The target is a MerR family transcriptional regulator from Bacillaceae.

Target sequence: MKFYSIREMTNEFNTTHRTLRYYEEIGLLMPTYTESGRRRYSQKDCTRLYLIQRGKNLGFQLQEIKEMIDLFMIDRTGEKQLQKTIEYGNQKIRELDKKINDLIQLKEEIMRMKSNLEQNLLEIE

Starting minibinder: SEEKNIKEMKKLLDIYKNSDSEEEKEGAAMVINTFPVSYPGNEELRKEQKEALKDYREKVREKEKQ

Predicted complex (target, then binder):
Amino acid sequence: MKFYSIREMTNEFNTTHRTLRYYEEIGLLMPTYTESGRRRYSQKDCTRLYLIQRGKNLGFQLQEIKEMIDLFMIDRTGEKQLQKTIEYGNQKIRELDKKINDLIQLKEEIMRMKSNLEQNLLEIE
Amino acid sequence: SEEKNIKEMKKLLDIYKNSDSEEEKEGAAMVINTFPVSYPGNEELRKEQKEALKDYREKVREKEKQ
Repeated sequence: MKFYSIREMTNEFNTTHRTLRYYEEIGLLMPTYTESGRRRYSQKDCTRLYLIQRGKNLGFQLQEIKEMIDLFMIDRTGEKQLQKTIEYGNQKIRELDKKINDLIQLKEEIMRMKSNLEQNLLEIE
Repeated sequence: SEEKNIKEMKKLLDIYKNSDSEEEKEGAAMVINTFPVSYPGNEELRKEQKEALKDYREKVREKEKQ
């Protein structure tokens, strides 16, 4: 079984010692320790860190990601986790749809204002 | 990036298929279940993800019967 040092983990995942220690504190990562007290991360820790990073890149909050992991531990089939992830995903999509619509409205207002300003400029001559 | 996500998912699928550790296989299955790669034009990868999850759930159900 291969183990990784904290330095190997931070380099591979482009993250920090502080971040990895925080994930350990809240139970998301579970490294073991050498006799000298250095952390050893397993492949299981790597898959969890990957899941955390991918979830954050998709816009999920750390608390949502933790709930997804916790649900998988309760229901090992993954059905309950899948249902919750879909629920959060639907909420995220609705939030994005609102932001997209707001940006479309802003763009249209700027386009109309620009057209009016262009006409005003022409009329100065 | 899309390319990086595809590479990492292929690595997770390799872990699921080939690891000697049931805990490592379960971790891989969890990631595949939660955030599969769904980019257009990757039908083989999507099929492989579905097959891994189907296999995983069958094994979980078999443990319940034992």

All structures and binding effects described here are computed by a model, not measured.

## Trial 1: Met30

What does isoleucine in place of Met30, in the binder's second helix, do? Predicted binding is reduced. Methionine lies against target Leu51, Ile69 and Phe72, whereas isoleucine keeps only Phe72 and adds Thr47. The branched side chain probably lacks methionine's reach.

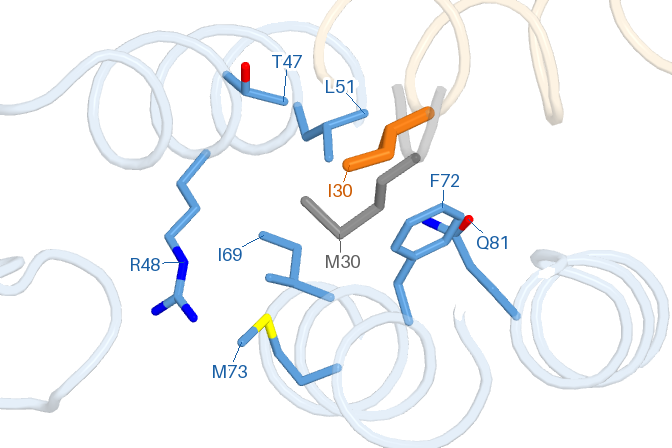
Isoleucine (orange) in place of Met30 (gray), with target Thr47, Leu51, Ile69 and Phe72 (blue). In every panel, a dashed line is a polar contact in that particular model; the discussion ignores those that don't recur across predictions.

## Trial 2: Thr34

How does alanine in place of Thr34, further along that helix, fare? The modelled interface improves, and the mutation is kept. Threonine contacts target Leu51 and Met68 and hydrogen-bonds to Gln81, while alanine only grazes the target. However, binder Asn33 now nestles against target Gly78, and binder Phe35 against Thr85, suggesting that alanine lets its neighbours settle closer.

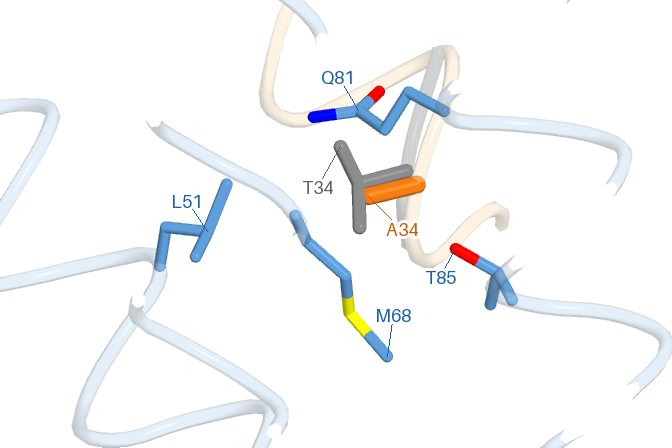
Alanine in place of Thr34, with target Leu51, Met68, Gln81 and Thr85.

## Trial 3: Asn33 and Ala34

What if the binder has glutamate in place of Asn33 and phenylalanine in place of Ala34? The calculation strongly disfavors the pair. Asn33 hydrogen-bonds to target Gln81 and the Gly78 backbone, but neither replacement can be placed reliably, so contacts cannot explain the result.

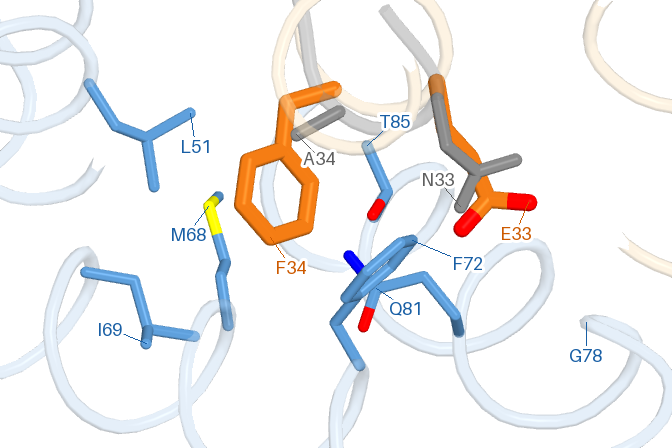
Glutamate in place of Asn33 and phenylalanine in place of Ala34, with target Leu51, Gly78 and Gln81.

## Trial 4: Glu23 and Tyr56

What about tyrosine in place of Glu23 and glutamate in place of Tyr56, in the binder's second and third helices? Predicted binding is greatly reduced. Position 23 still touches target Lys44. Glu56 forms a salt bridge with target Arg76, but gives up tyrosine's packing against Phe72 and Arg76 and its hydrogen bond to the Arg76 backbone. Losing the ring may be costly, though neither mutation is tested alone.

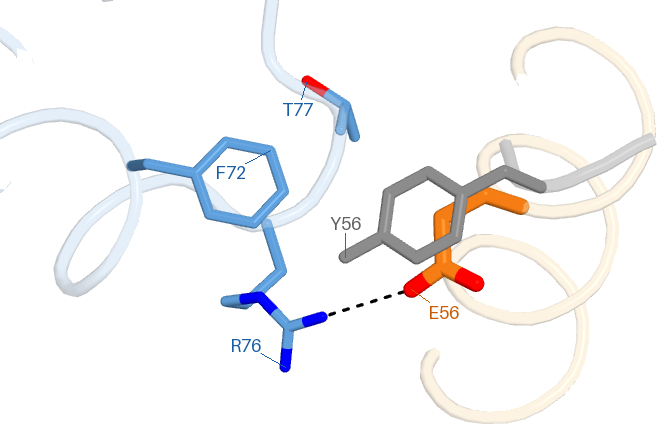
Glutamate in place of Tyr56, with target Phe72, Arg76 and Thr77.

## Trial 5: Glu23

Does arginine in place of binder Glu23 make a difference? The modelled interface deteriorates. Glutamate rests against target Lys44, while arginine leaves it and only brushes Met1. Repulsion between the two positive side chains is a plausible cause.

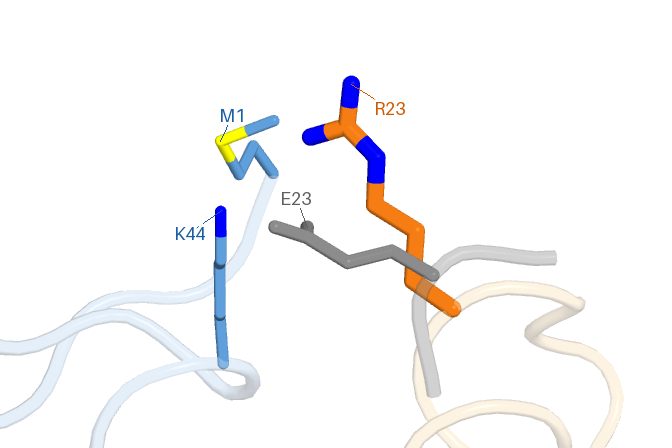
Arginine in place of Glu23, with target Met1 and Lys44.

## Trial 6: Asn33

What follows from tyrosine in place of binder Asn33? Predicted binding is sharply reduced. Hydrogen bonds to target Gly78 and Gln81 give way to one with the Thr77 backbone, and binder Arg57 loses its own bond to that backbone. The ring seems too large to reproduce asparagine's polar fit.

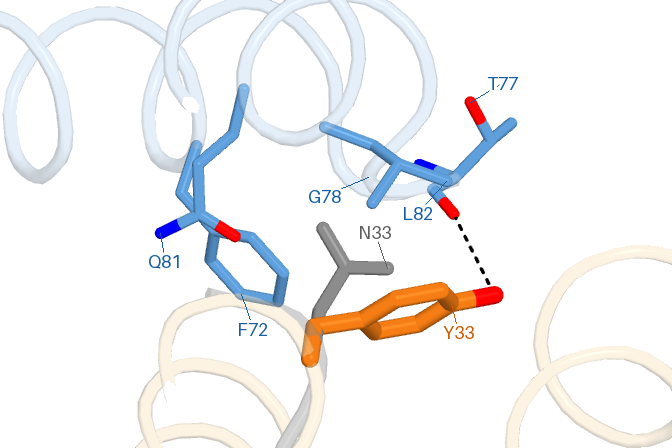
Tyrosine in place of Asn33, with target Thr77, Gly78 and Gln81.

## Trial 7: Met30

How does the binder fare with valine in place of Met30? The calculation disfavors it. Valine retains target Phe72 but loses Leu51 and Ile69. As with isoleucine, being hydrophobic appears insufficient without methionine's long, flexible shape.

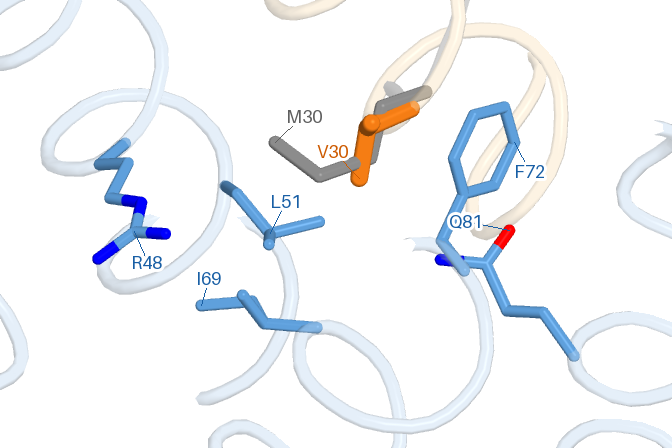
Valine in place of Met30, with target Leu51, Ile69 and Phe72.

## Trial 8: Asn33

What happens with threonine in place of binder Asn33? Predicted binding is reduced. Threonine merely skims target Gly78 and Gln81, making neither of asparagine's hydrogen bonds, and binder Arg57 again loses its bond to target Thr77. A short hydroxyl side chain probably cannot bridge the same partners as an amide.

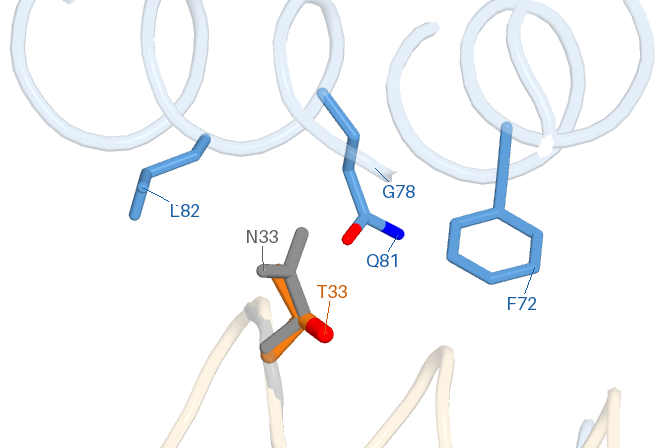
Threonine in place of Asn33, with target Phe72, Gly78, Gln81 and Leu82.

## Trial 9: Phe35

What does methionine in place of Phe35, in the loop after the binder's second helix, do? The modelled interface deteriorates severely. Phenylalanine sits among target Leu51, Arg54, Gly55, Leu58, Phe60, Met68 and Thr85, while methionine makes only glancing contact with Leu58. Backbone hydrogen bonds from binder positions 35 and 36 to target Arg54 also disappear. This largely hydrophobic pocket seems to suit a broad, rigid ring.

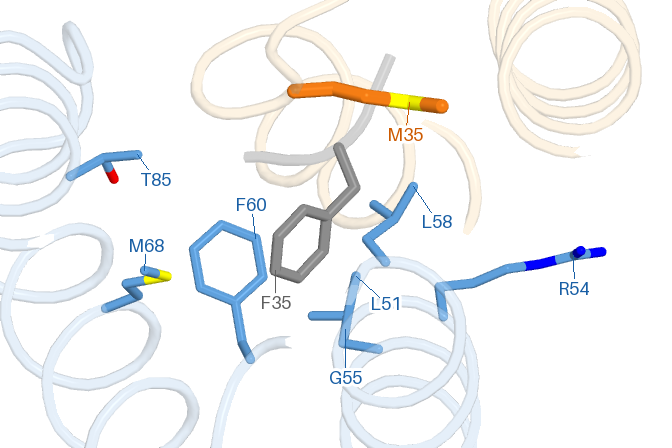
Methionine in place of Phe35, with target Leu51, Arg54, Leu58, Phe60 and Met68.

## Trial 10: Glu23 and Val60

What if the binder carries methionine in place of Glu23 and, in its third helix, phenylalanine in place of Val60? Predicted binding is greatly reduced. Position 23 still meets target Lys44, and position 60 still meets Arg76 and Thr77, so the contacts leave the loss unexplained.

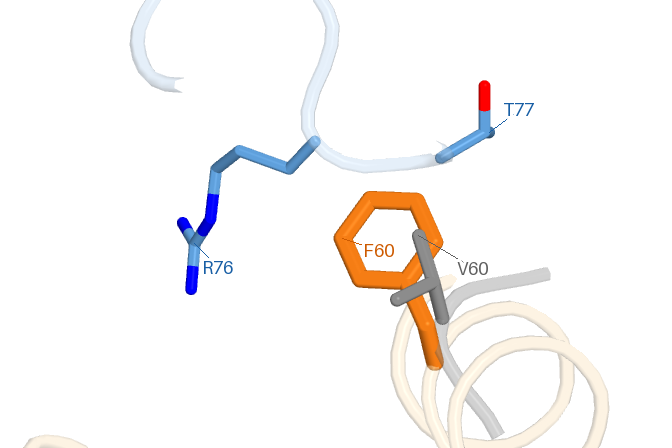
Phenylalanine in place of Val60, with target Arg76 and Thr77.

## Trial 11: Ala34 and Phe35

How does the binder respond to isoleucine in place of Ala34 with methionine in place of Phe35? The pair is disfavored by the calculation. Isoleucine fits against target Leu51, Gln81, Leu82 and Thr85, but methionine keeps only Arg54 from the ring's pocket. The loss is smaller than with Met35 alone, so isoleucine may partly replace the missing packing.

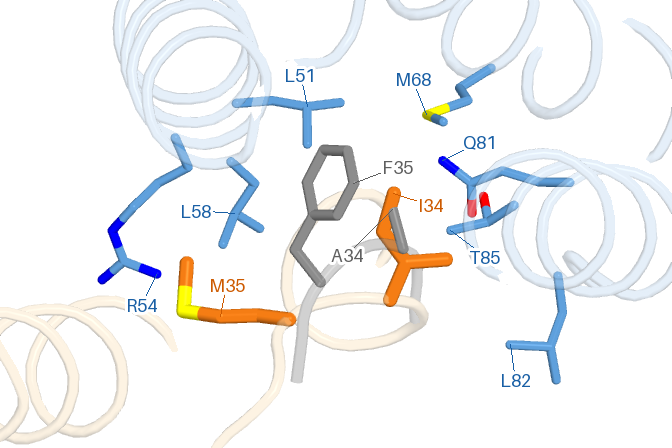
Isoleucine in place of Ala34 and methionine in place of Phe35, with target Leu51, Arg54, Gln81 and Thr85.

## Trial 12: Ala34

What about glutamine in place of binder Ala34? Predicted binding is sharply reduced. Glutamine presses against target Met68 and Thr85 and hydrogen-bonds to Gln81, but binder Glu23, Met30 and Val31 lose their respective contacts with target Lys44, Ile69 and Thr47. Accommodating a long polar side chain may shift the helix.

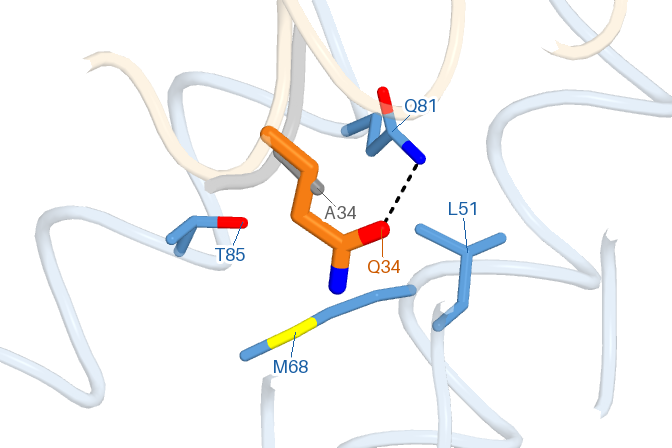
Glutamine in place of Ala34, with target Met68, Gln81 and Thr85.

## Trial 13: Glu8

What does methionine in place of Glu8, in the binder's first helix, do? Predicted binding is essentially unchanged, and the mutation is not kept. Methionine stays against target Tyr50 and exchanges glutamate's hydrogen bond to it for contact with Arg54, perhaps an even trade.

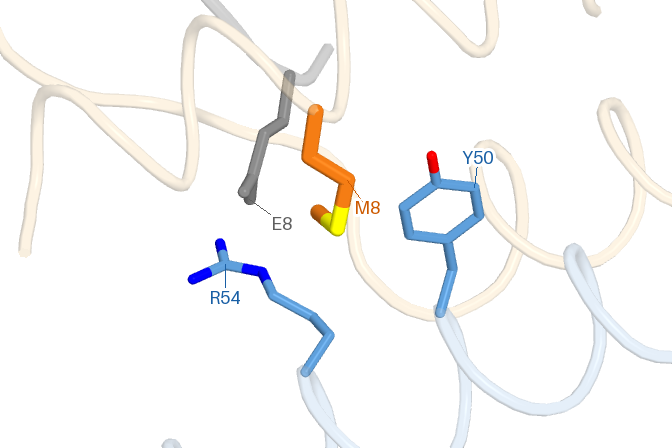
Methionine in place of Glu8, with target Tyr50 and Arg54.

## Trial 14: Arg57

How does alanine in place of Arg57, in the binder's third helix, fare? The modelled interface deteriorates. Arginine hydrogen-bonds to the backbone of target Thr77, whereas alanine finds no lasting partner. Binder Tyr56 also loses its packing against target Arg76, suggesting that arginine helps hold this helix to the target's loop.

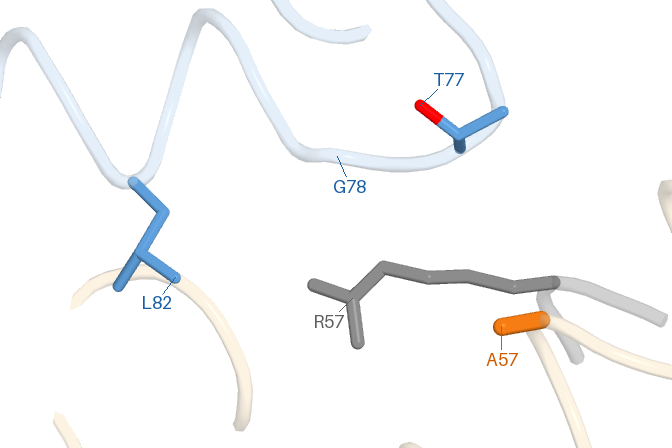
Alanine in place of Arg57, with target Thr77, Gly78 and Leu82.

## Trial 15: Glu8 and Glu24

What if methionine in place of binder Glu8 comes with aspartate in place of Glu24, in the second helix? Predicted binding is improved, and both join Ala34 in the best design so far. The positions keep their respective target partners, Tyr50 and Gln43, though the hydrogen bond to Tyr50 goes. Binder Asn5 and Ile15 gain contacts with target Arg54 and Gln43, while binder Phe35 loses its backbone bond to Arg54. Since Met8 alone changes little, the shorter aspartate probably contributes, by itself or in combination.

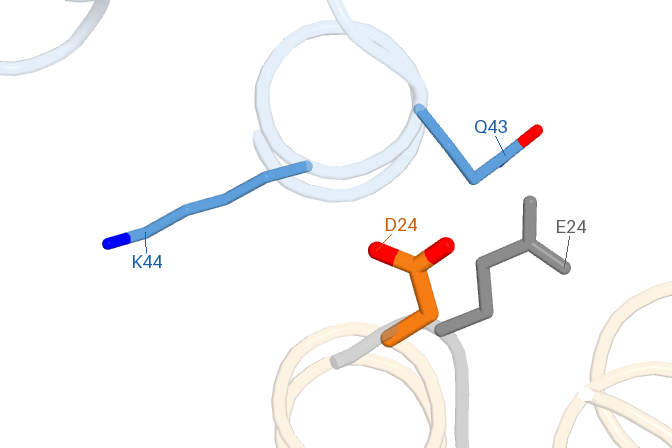
Aspartate in place of Glu24, with target Gln43 and Lys44.

## Trial 16: Glu23 and Asn33

How does the binder do with glutamine in place of Glu23 and serine in place of Asn33? The calculation strongly disfavors the pair. In the best design so far, Glu23 forms a salt bridge with target Lys44, which neutral glutamine cannot make. Serine keeps the hydrogen bond to target Gln81 but loses Gly78. Either loss could matter.

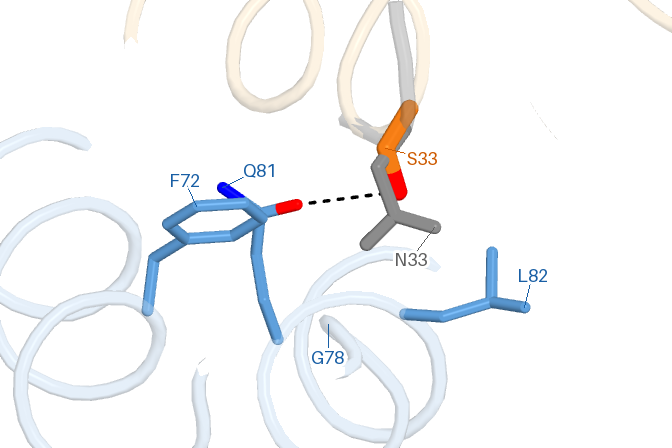
Serine in place of Asn33, with target Gly78 and Gln81.

## Trial 17: Glu26 and Met30

What comes of tryptophan in place of Glu26 and tyrosine in place of Met30, both in the binder's second helix? The modelled interface deteriorates greatly. Tyrosine retains methionine's partners and adds hydrogen bonds to the backbone of target Met68 and Ile69. Tryptophan, however, hardly engages target Phe72 and Arg76, and glutamate's salt bridge to Arg76 is gone. Lost charge pairing or added bulk could be responsible.

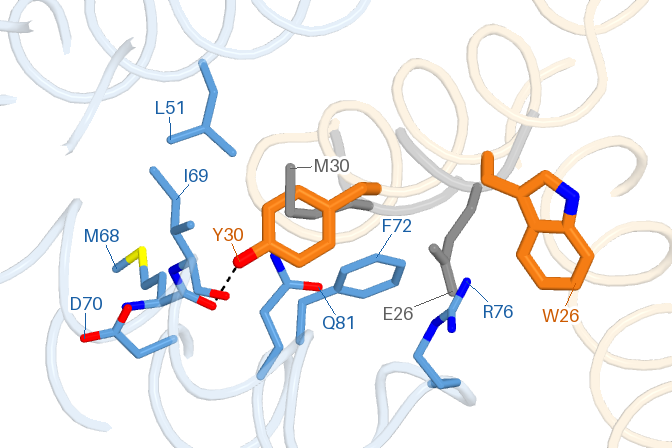
Tryptophan in place of Glu26 and tyrosine in place of Met30, with target Met68, Ile69, Phe72 and Arg76.

## Trial 18: Gly27

What does alanine in place of Gly27, in the binder's second helix, do? Predicted binding is improved, and the mutation is kept. Glycine scarcely reaches target Thr47, while alanine's methyl group rests against it. Binder Leu12 also gains contact with Thr47, and binder Asn5 hydrogen-bonds to target Tyr50. Alanine may both fill a small gap and steady the helix.

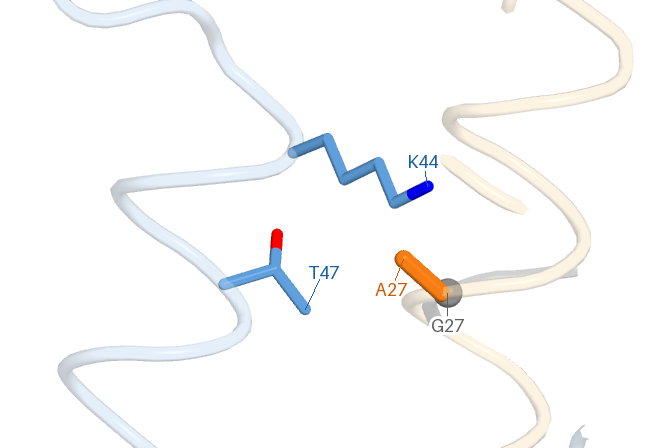
Alanine in place of Gly27, with target Lys44 and Thr47.

## The resulting design

Which design is best overall? It has methionine in place of Glu8, aspartate in place of Glu24, and alanine in place of both Gly27 and Thr34. Its predicted binding is greatly improved over the start, and its interface is modelled with confidence.

Final sequence: SEEKNIKMMKKLLDIYKNSDSEEDKEAAAMVINAFPVSYPGNEELRKEQKEALKDYREKVREKEKQ

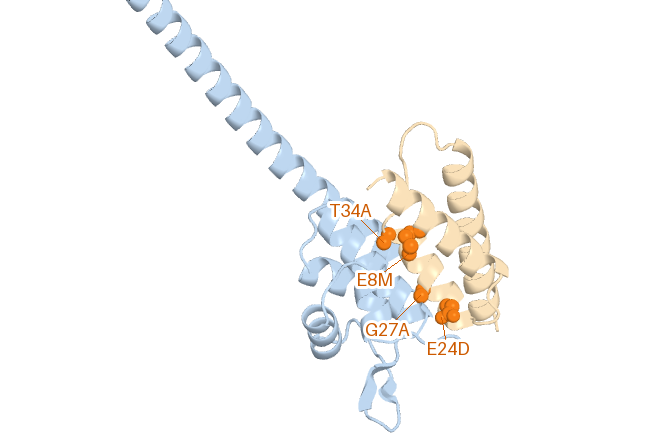
The final complex, with the target pale blue, the binder pale orange and the side chains that differ from the start as orange spheres.

What does this target want from a binder? The predictions favor a hydrophobic centre, with the ring of binder Phe35 in the pocket around target Leu51, Leu58, Phe60 and Met68, and a long, unbranched Met30 reaching target Ile69 and Phe72. Beside it, they favor the amide of binder Asn33 bridging target Gly78 and Gln81, with binder Tyr56 and Arg57 bonding to the target backbone at Arg76 and Thr77.

Alanine is favored at binder positions 27 and 34. The best design also keeps acidic Glu23 and Glu26 opposite target Lys44 and Arg76, and combines Met8 with Asp24. On the binder, the predictions argue against branched residues at 30, tyrosine or threonine at 33, a positive charge at 23, removing the ring at 35, and polar threonine or glutamine at 34, even though both offer a hydrogen bond.